The target was the divalent-cation tolerance protein CutA, from Burkholderiaceae.

Target sequence: MKPTAYLVITTVPDEERAQHLALMAVERGFAACAQVQSPCQSFYWWDDKVQQDQEFPVHLKTNADKLAVLEEFIKNHHPYDVPQIVAIAIDHLENQYGNWLNEELKKH

Starting nanobody, numbered sequentially along the chain: QVQLQESGGGLVQPGGSLRLSCAASGSTSRISMMGWYRQAPGKQRELVAAIFSSGFTHYADSVKGRFTISRDNAKNTVYLQMNSLKPEDTAVYYCTADLWGTLDEYWGQGTQVTVSS

A model of the two together, with the target as the first chain:
């Protein structure tokens, strides 16, 4: 069965940007809901050393129809040149929640 | 630092066409997305169409196949071609612009579109 919904994950460097990204994605109808998570410590190679930065994860739920526009939106509204954008297919949605999710995305 | 000027609204009969224009001026080099929202009396504002700097376009389901968003980069102008207009398209239409790498957004003052016999 094809995935009908996705959890999209991105990270931003501060809470205000996380909140604004979440608000805009929902307000513009690209995500049905969004959760700004507790800050995390991110470790990665950059400039020939392992960096350690505090970041704020943002979790956004959308469907197959809006996935591409949501990813484009995040790319164009992210402070990083190459932001983390990872989409995880949701294997199962409880029926009432899934109906709500799709109705919200159609409403914009 | 971005100013948006809409034009092209007006009164039109059902089945007719209008073309809205939105010219952007000021610090336009970082515009990442331009779009059109509309708000009918007593209703929430809704996104109608958007065009990203990459050329990617998005449309609300209610206007797909009838409306076309396009961009003239040399003029920093976005157009909304509205065909097969219906009374339910009656609204104030707002142009918006987002800047690259920030969450700042800019809005025009709006242009009225009225579809009625």
């Amino acid at each position: 069965m094809k995935p009908t919904a996705y959890l999209v994950i991105t990270t931003v460097p501060d809470e205000e940007r996380a909140q604004h990204l979440a608000l805009m994605a929902v307000e513009r109808g690209f995500a049905a809901c969004a959760q700004v998570q507790s800050p995390c410590q991110s470790f990665y190679w950059w400039d020939d050393k392992v960096q350690q930065d505090q970041e704020f994860p943002v979790h956004l739920k959308t469907n197959a129809d809006k996935l591409a526009v949501l990813e484009e939106f995040i790319k164009n509204h992210h402070p990083y040149d190459v932001p983390q954008i990872v989409a995880i297919a949701i294997d199962h949605l409880e029926n009432q929640y899934g109906n709500w999710l799709n109705e919200e995305l159609k409403k914009h | 630092q971005v100013q948006l000027q809409e034009s092209g609204g007006g009164l039109v009969q059902p089945g007719g066409s209008l073309r809205l224009s939105c010219a952007a001026s000021g610090s336009t080099s970082r515009i990442s997305m331009m779009g059109w929202y509309r708000q009918a009396p007593g209703k929430q504002r809704e996104l109608v169409a958007a065009i990203f700097s990459s050329g990617f376009t998005h449309y609300a389901d209610s206007v797909k196949g009838r409306f076309t968003i396009s961009r003239d980069n040399a003029k920093n102008t976005v157009y909304l071609q509205m065909n097969s207009l219906k009374p339910e398209d009656t609204a104030v239409y707002y142009c918006t612009a987002d800047l690259w790498g920030t969450l700042d957004e800019y809005w025009g003052q709006g242009t009225q579109v009225t579809v009625s016999s």

All structures here were predicted, and every verdict on binding was computed from them, not measured.

Round one combined F52L, G55V and H58D in the nanobody's CDR2, and scored below the starting design. F52 had rested against target V69, E72, F73 and N76, and H58 against K66 and V69. The variant could not be placed reliably, so the cause stayed unclear.

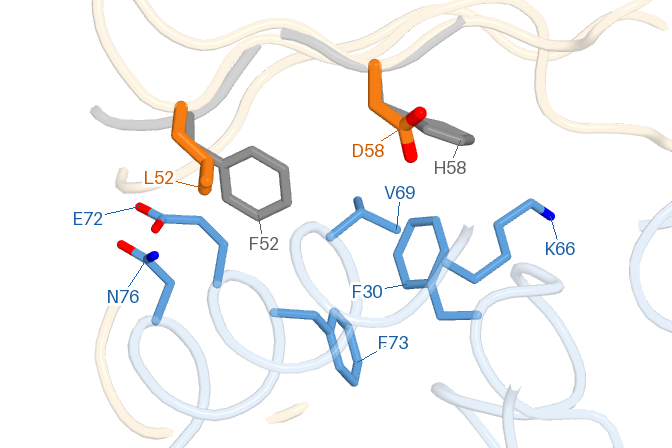
F52L and H58D overlaid on the earlier pose near target F30, K66, V69 and F73, with old side chains gray, new ones orange and target residues blue. These views use one predicted model apiece and draw its polar contacts as dashes; the text counts only contacts that most of the models share.

With F56I in CDR2 and L103F in CDR3, the modelled interaction got stronger, and this became the parent sequence. L103 had touched target R17, H20 and M24; the larger ring also reached L21 and H77. I56 kept E72 but gave up A68 and V69. Fuller packing at 103 plausibly explained the gain, though the mutations came together.

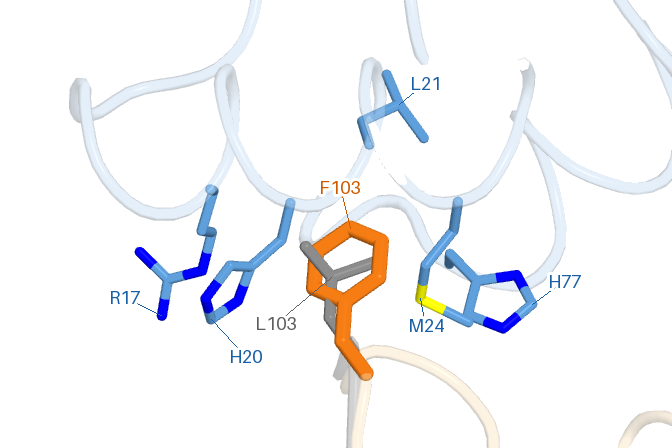
L103F beside target R17, H20, L21, M24 and H77.

Round three, R30K, M33E and W100K, scored above the parent sequence, and all three were kept. In CDR1, M33 had only grazed target R28, whereas E33 formed a salt bridge with it and a hydrogen bond to H77. K30, like R30, had no stable partner, and K100 touched N76 more lightly than the tryptophan had. The new charge pair seemed the likeliest benefit.

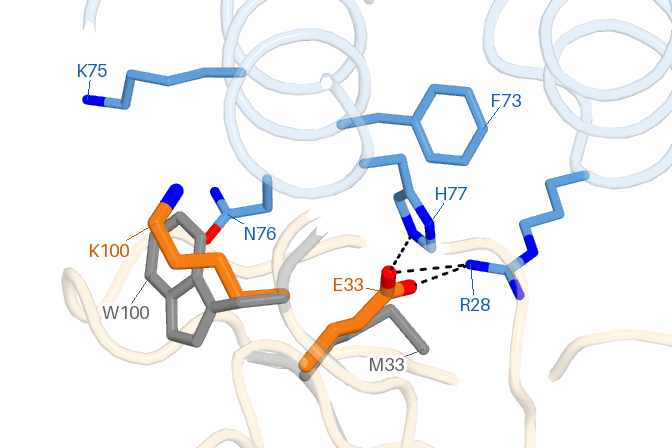
M33E and W100K with target R28, K75, N76 and H77.

S53R, G101I and T102A made the modelled interaction much weaker. R53 found no lasting contact, and I101 retained the glycine's backbone bond to target N76. However, binder residues 102 and D98 both lost hydrogen bonds to target H77, suggesting that CDR3 had loosened.

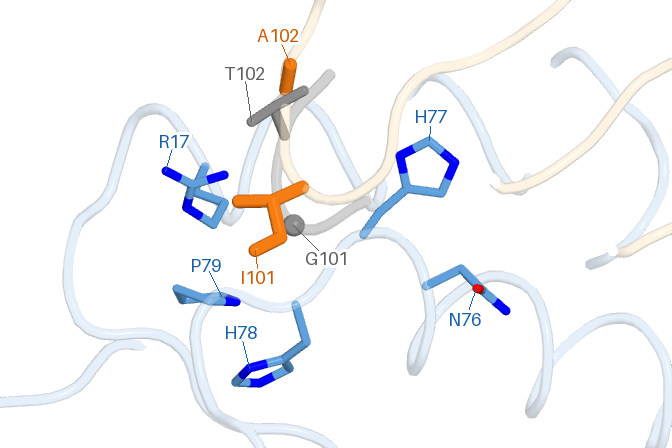
G101I and T102A near target N76, H77 and P79.

Next came S32H, L99F and G101L, which scored far below the parent sequence. All three enlarged residues bordering target N76. Crowding was possible, but no dependable model of the complex emerged to show it.

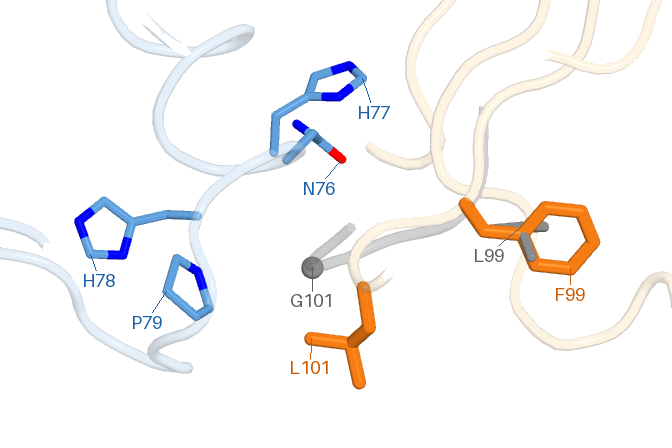
G101L and L99F near target N76, H77 and P79.

In round six, F52M, S54V and F103R left the modelled interaction much weaker. M52 gained target F30 but lost V69 and N76, and valine could not repeat S54's hydrogen bond to E72. R103 touched only E16 and H20, abandoning nonpolar L21 and M24, which probably suited a charged group poorly.

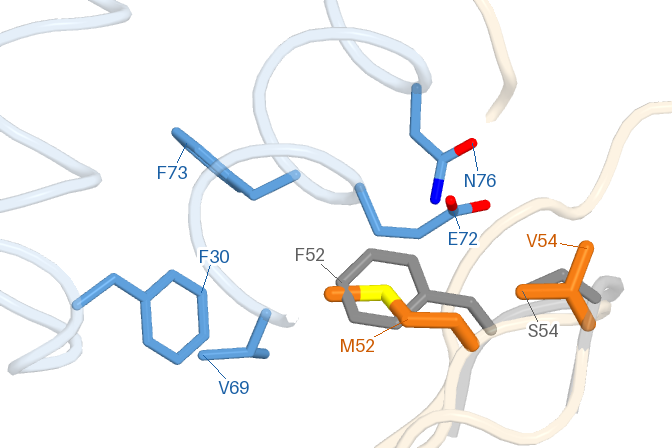
F52M and S54V with target F30, V69, E72, F73 and N76.

The E33D, G101R and F103Y variant scored below the parent sequence. D33 preserved the glutamate's bonds, R101 added a salt bridge to target D81 and a bond to the P79 backbone, and Y103 bonded to the R17 backbone while losing H77. The extra polar bonds did not add up to an improvement, and the contacts offered no clear reason.

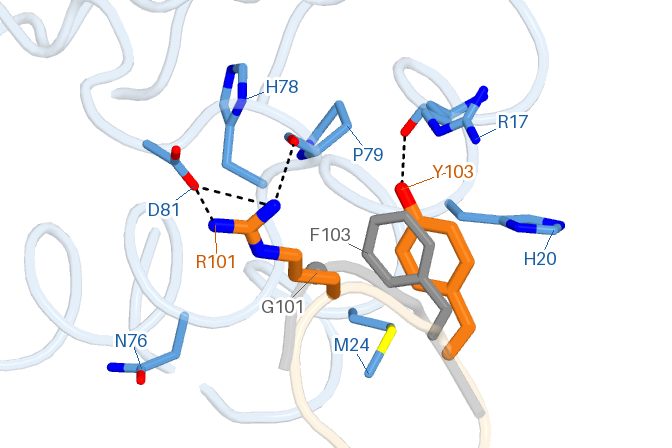
F103Y and G101R among target R17, H20, M24, P79 and D81.

After F52R, I56N and G101H, the modelled interaction was much weaker, with no trustworthy pose. Polar groups had replaced two hydrophobic CDR2 side chains, perhaps a poor match for the surface around target V69 and F73.

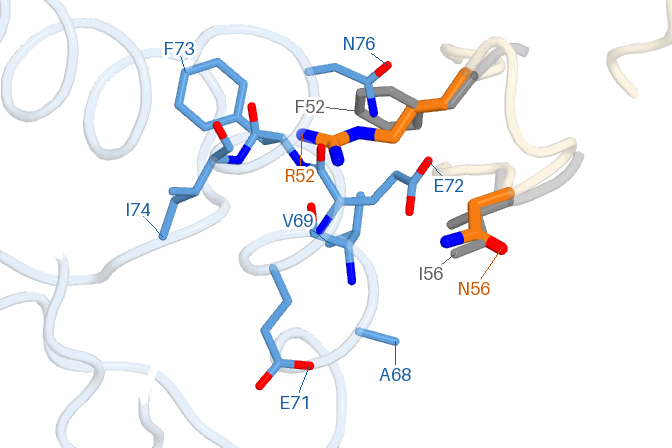
F52R and I56N superimposed on the earlier pose near target V69, E72 and F73.

Round nine paired S53H with F103G and scored far below the parent sequence. H53 lost the serine's light touch on target N76. Glycine merely brushed H20 and H77 where the ring had covered five residues, and binder T102 lost its bond to H77. The missing ring was the most probable cause.

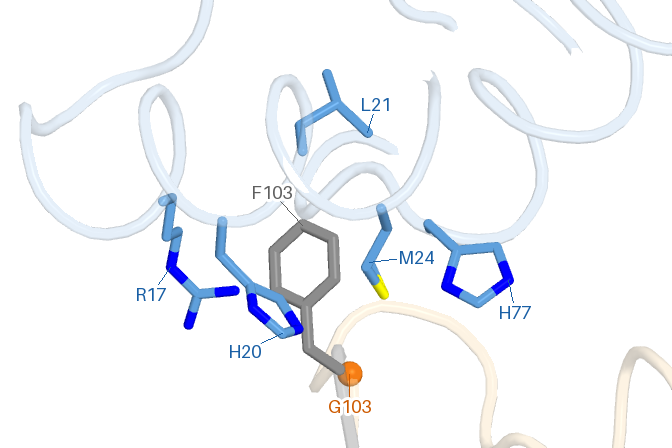
F103G facing target R17, H20, L21, M24 and H77.

F52W, K100N and G101F scored far below the parent sequence. The larger side chains at 52 and 101 both lay where the old residues had met target N76, but the placement was too uncertain to establish a clash.

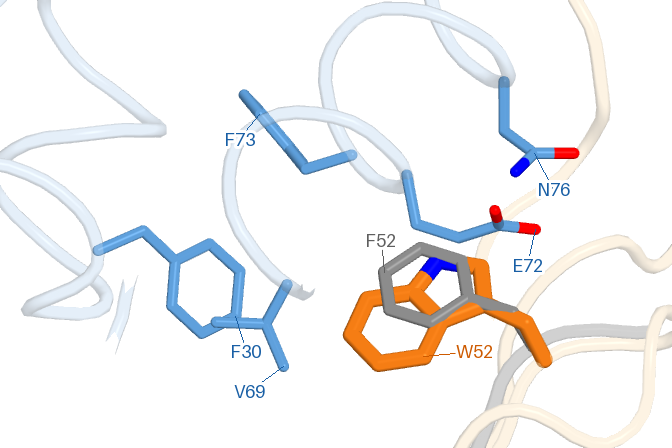
F52W near target F30, V69, E72, F73 and N76.

The modelled interaction got much weaker with H58N, K100A and F103L. N58 hydrogen-bonded to target K66, A100 lost a faint contact with K75, and L103 touched the same five residues as phenylalanine. Binder T102 again lost its bond to H77, but these modest differences hardly explained so large a drop.

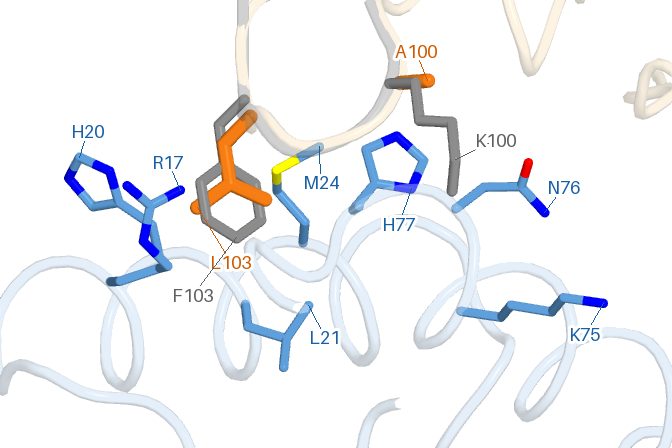
F103L and K100A with target H20, L21, M24, K75 and N76.

Round twelve, S32K, T102S and F103W, scored below the parent sequence. K32 still lay against target N76, but W103 lost R17, and the bonds from binder residues 102 and E33 to H77 disappeared. A bigger ring had brought no wider coverage.

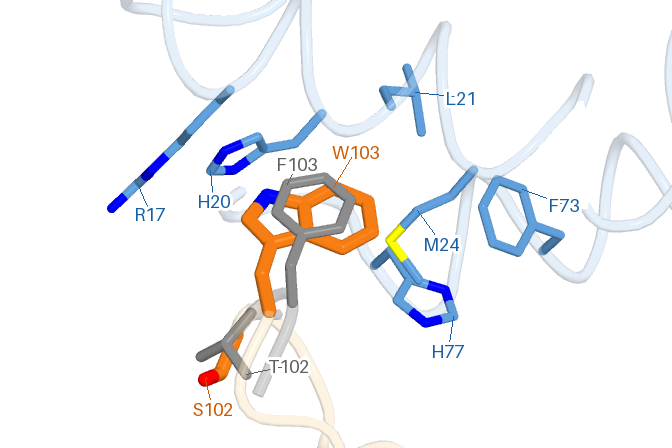
F103W and T102S near target H20, L21, M24 and H77.

For F52R, S54E and F103H, the modelled interaction was much weaker, and its geometry was unresolved. Both phenylalanines had become polar, and a glutamate had replaced the serine bonded to target E72, possibly introducing charge repulsion.

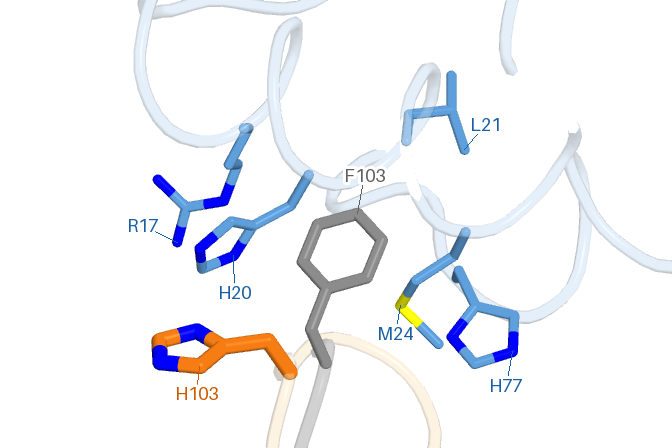
F103H laid onto the earlier pose beside target R17, H20, L21, M24 and H77.

S32R, G101P and F103Y together scored far below the parent sequence and gave no reliable pose. Proline restricts the backbone and lacks an amide hydrogen, so it may have disrupted the bond between binder residue 101 and target N76.

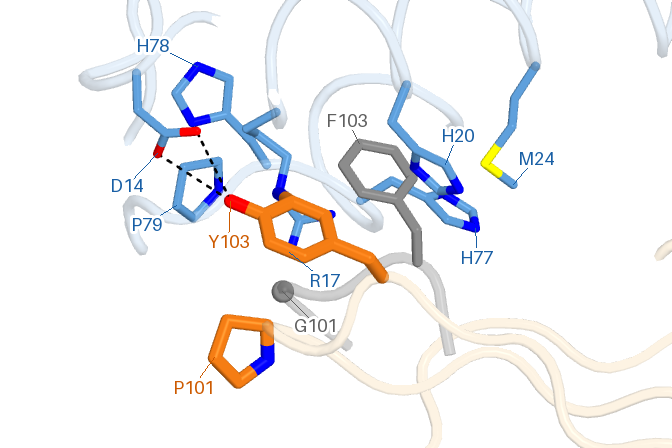
F103Y and G101P near target R17, H20, H77 and P79.

In round fifteen, S32G, D98T and T102K made the modelled interaction weaker. G32 retained little contact with target N76, while K102 kept its backbone bond to H77. T98 still touched H77 but lost the aspartate's hydrogen bond there and its salt bridge to R28, pointing to the value of that negative charge.

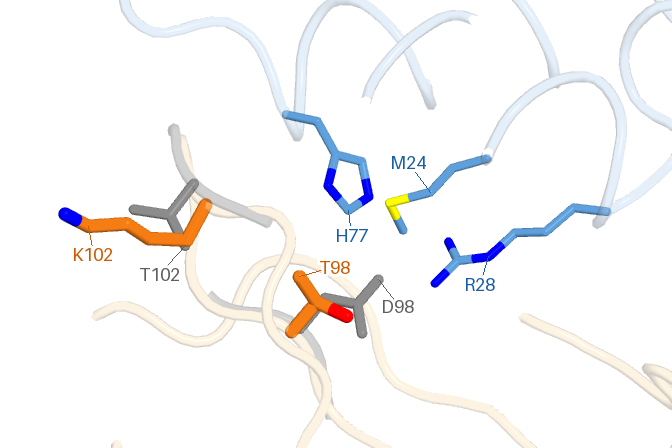
D98T and T102K with target M24, R28 and H77.

T57I, D98S and G101Y scored below the parent sequence. Position 57 stayed out of steady contact, and Y101 added contacts with target R17, P79 and D81. S98, however, offered R28 only a hydrogen bond and lost H77, again suggesting that the acid mattered.

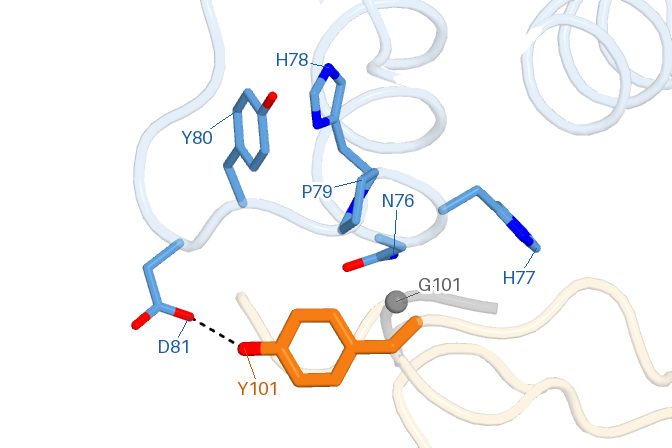
G101Y beside target N76, P79 and D81.

With G55T, H58D and L99V, the modelled interaction got stronger, and all three were carried forward. D58 kept the histidine's packing on target F30 and V69 and turned its contact with K66 into a salt bridge. T55 had no stable partner, and V99 skimmed N76 and H77. Elsewhere, binder E33 gained a bond to N76, while S54 lost its bond to E72. H58D had also appeared in round one, so that setback may have come from F52L or G55V.

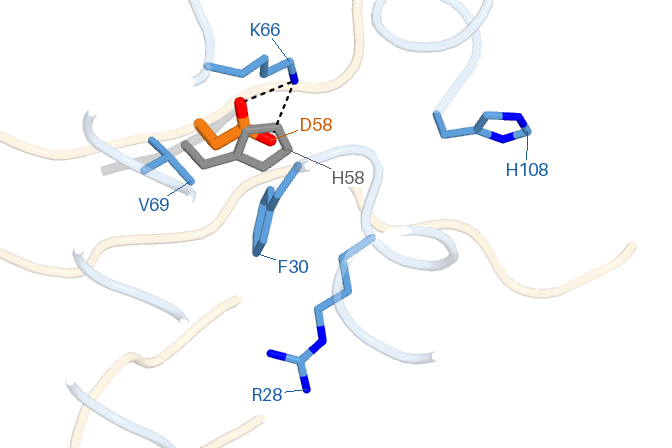
H58D with target F30, K66 and V69.

That variant was the best overall and scored far above the start, with a confidently predicted interface. It carried R30K, M33E, G55T, F56I, H58D, L99V, W100K and L103F.

Final sequence: QVQLQESGGGLVQPGGSLRLSCAASGSTSKISEMGWYRQAPGKQRELVAAIFSSTITDYADSVKGRFTISRDNAKNTVYLQMNSLKPEDTAVYYCTADVKGTFDEYWGQGTQVTVSS

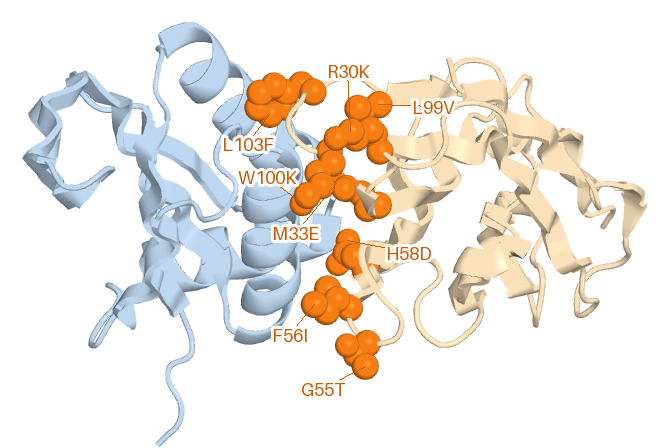
The final complex, with the target pale blue, the binder pale orange and the side chains changed from the start as orange spheres.

Taken together, the predictions favored acids facing this target's basic residues. Binder E33, D98 and E105 all paired with target R28, supported by a hydrogen bond from framework Y37, while D58 paired with K66. They also favored phenylalanine at two binder positions: 52, against target F30, V69, E72 and F73, and 103, against R17, H20, L21, M24 and H77. Between those patches, binder G101 and T102 held target N76 and H77 through backbone hydrogen bonds.

The changes to avoid appeared to be neutralizing D98, replacing either phenylalanine, enlarging G101 or disturbing the bonds to target H77. Every variant that did so scored below its parent sequence, even when it gained new contacts, although each carried several mutations and none could be judged alone.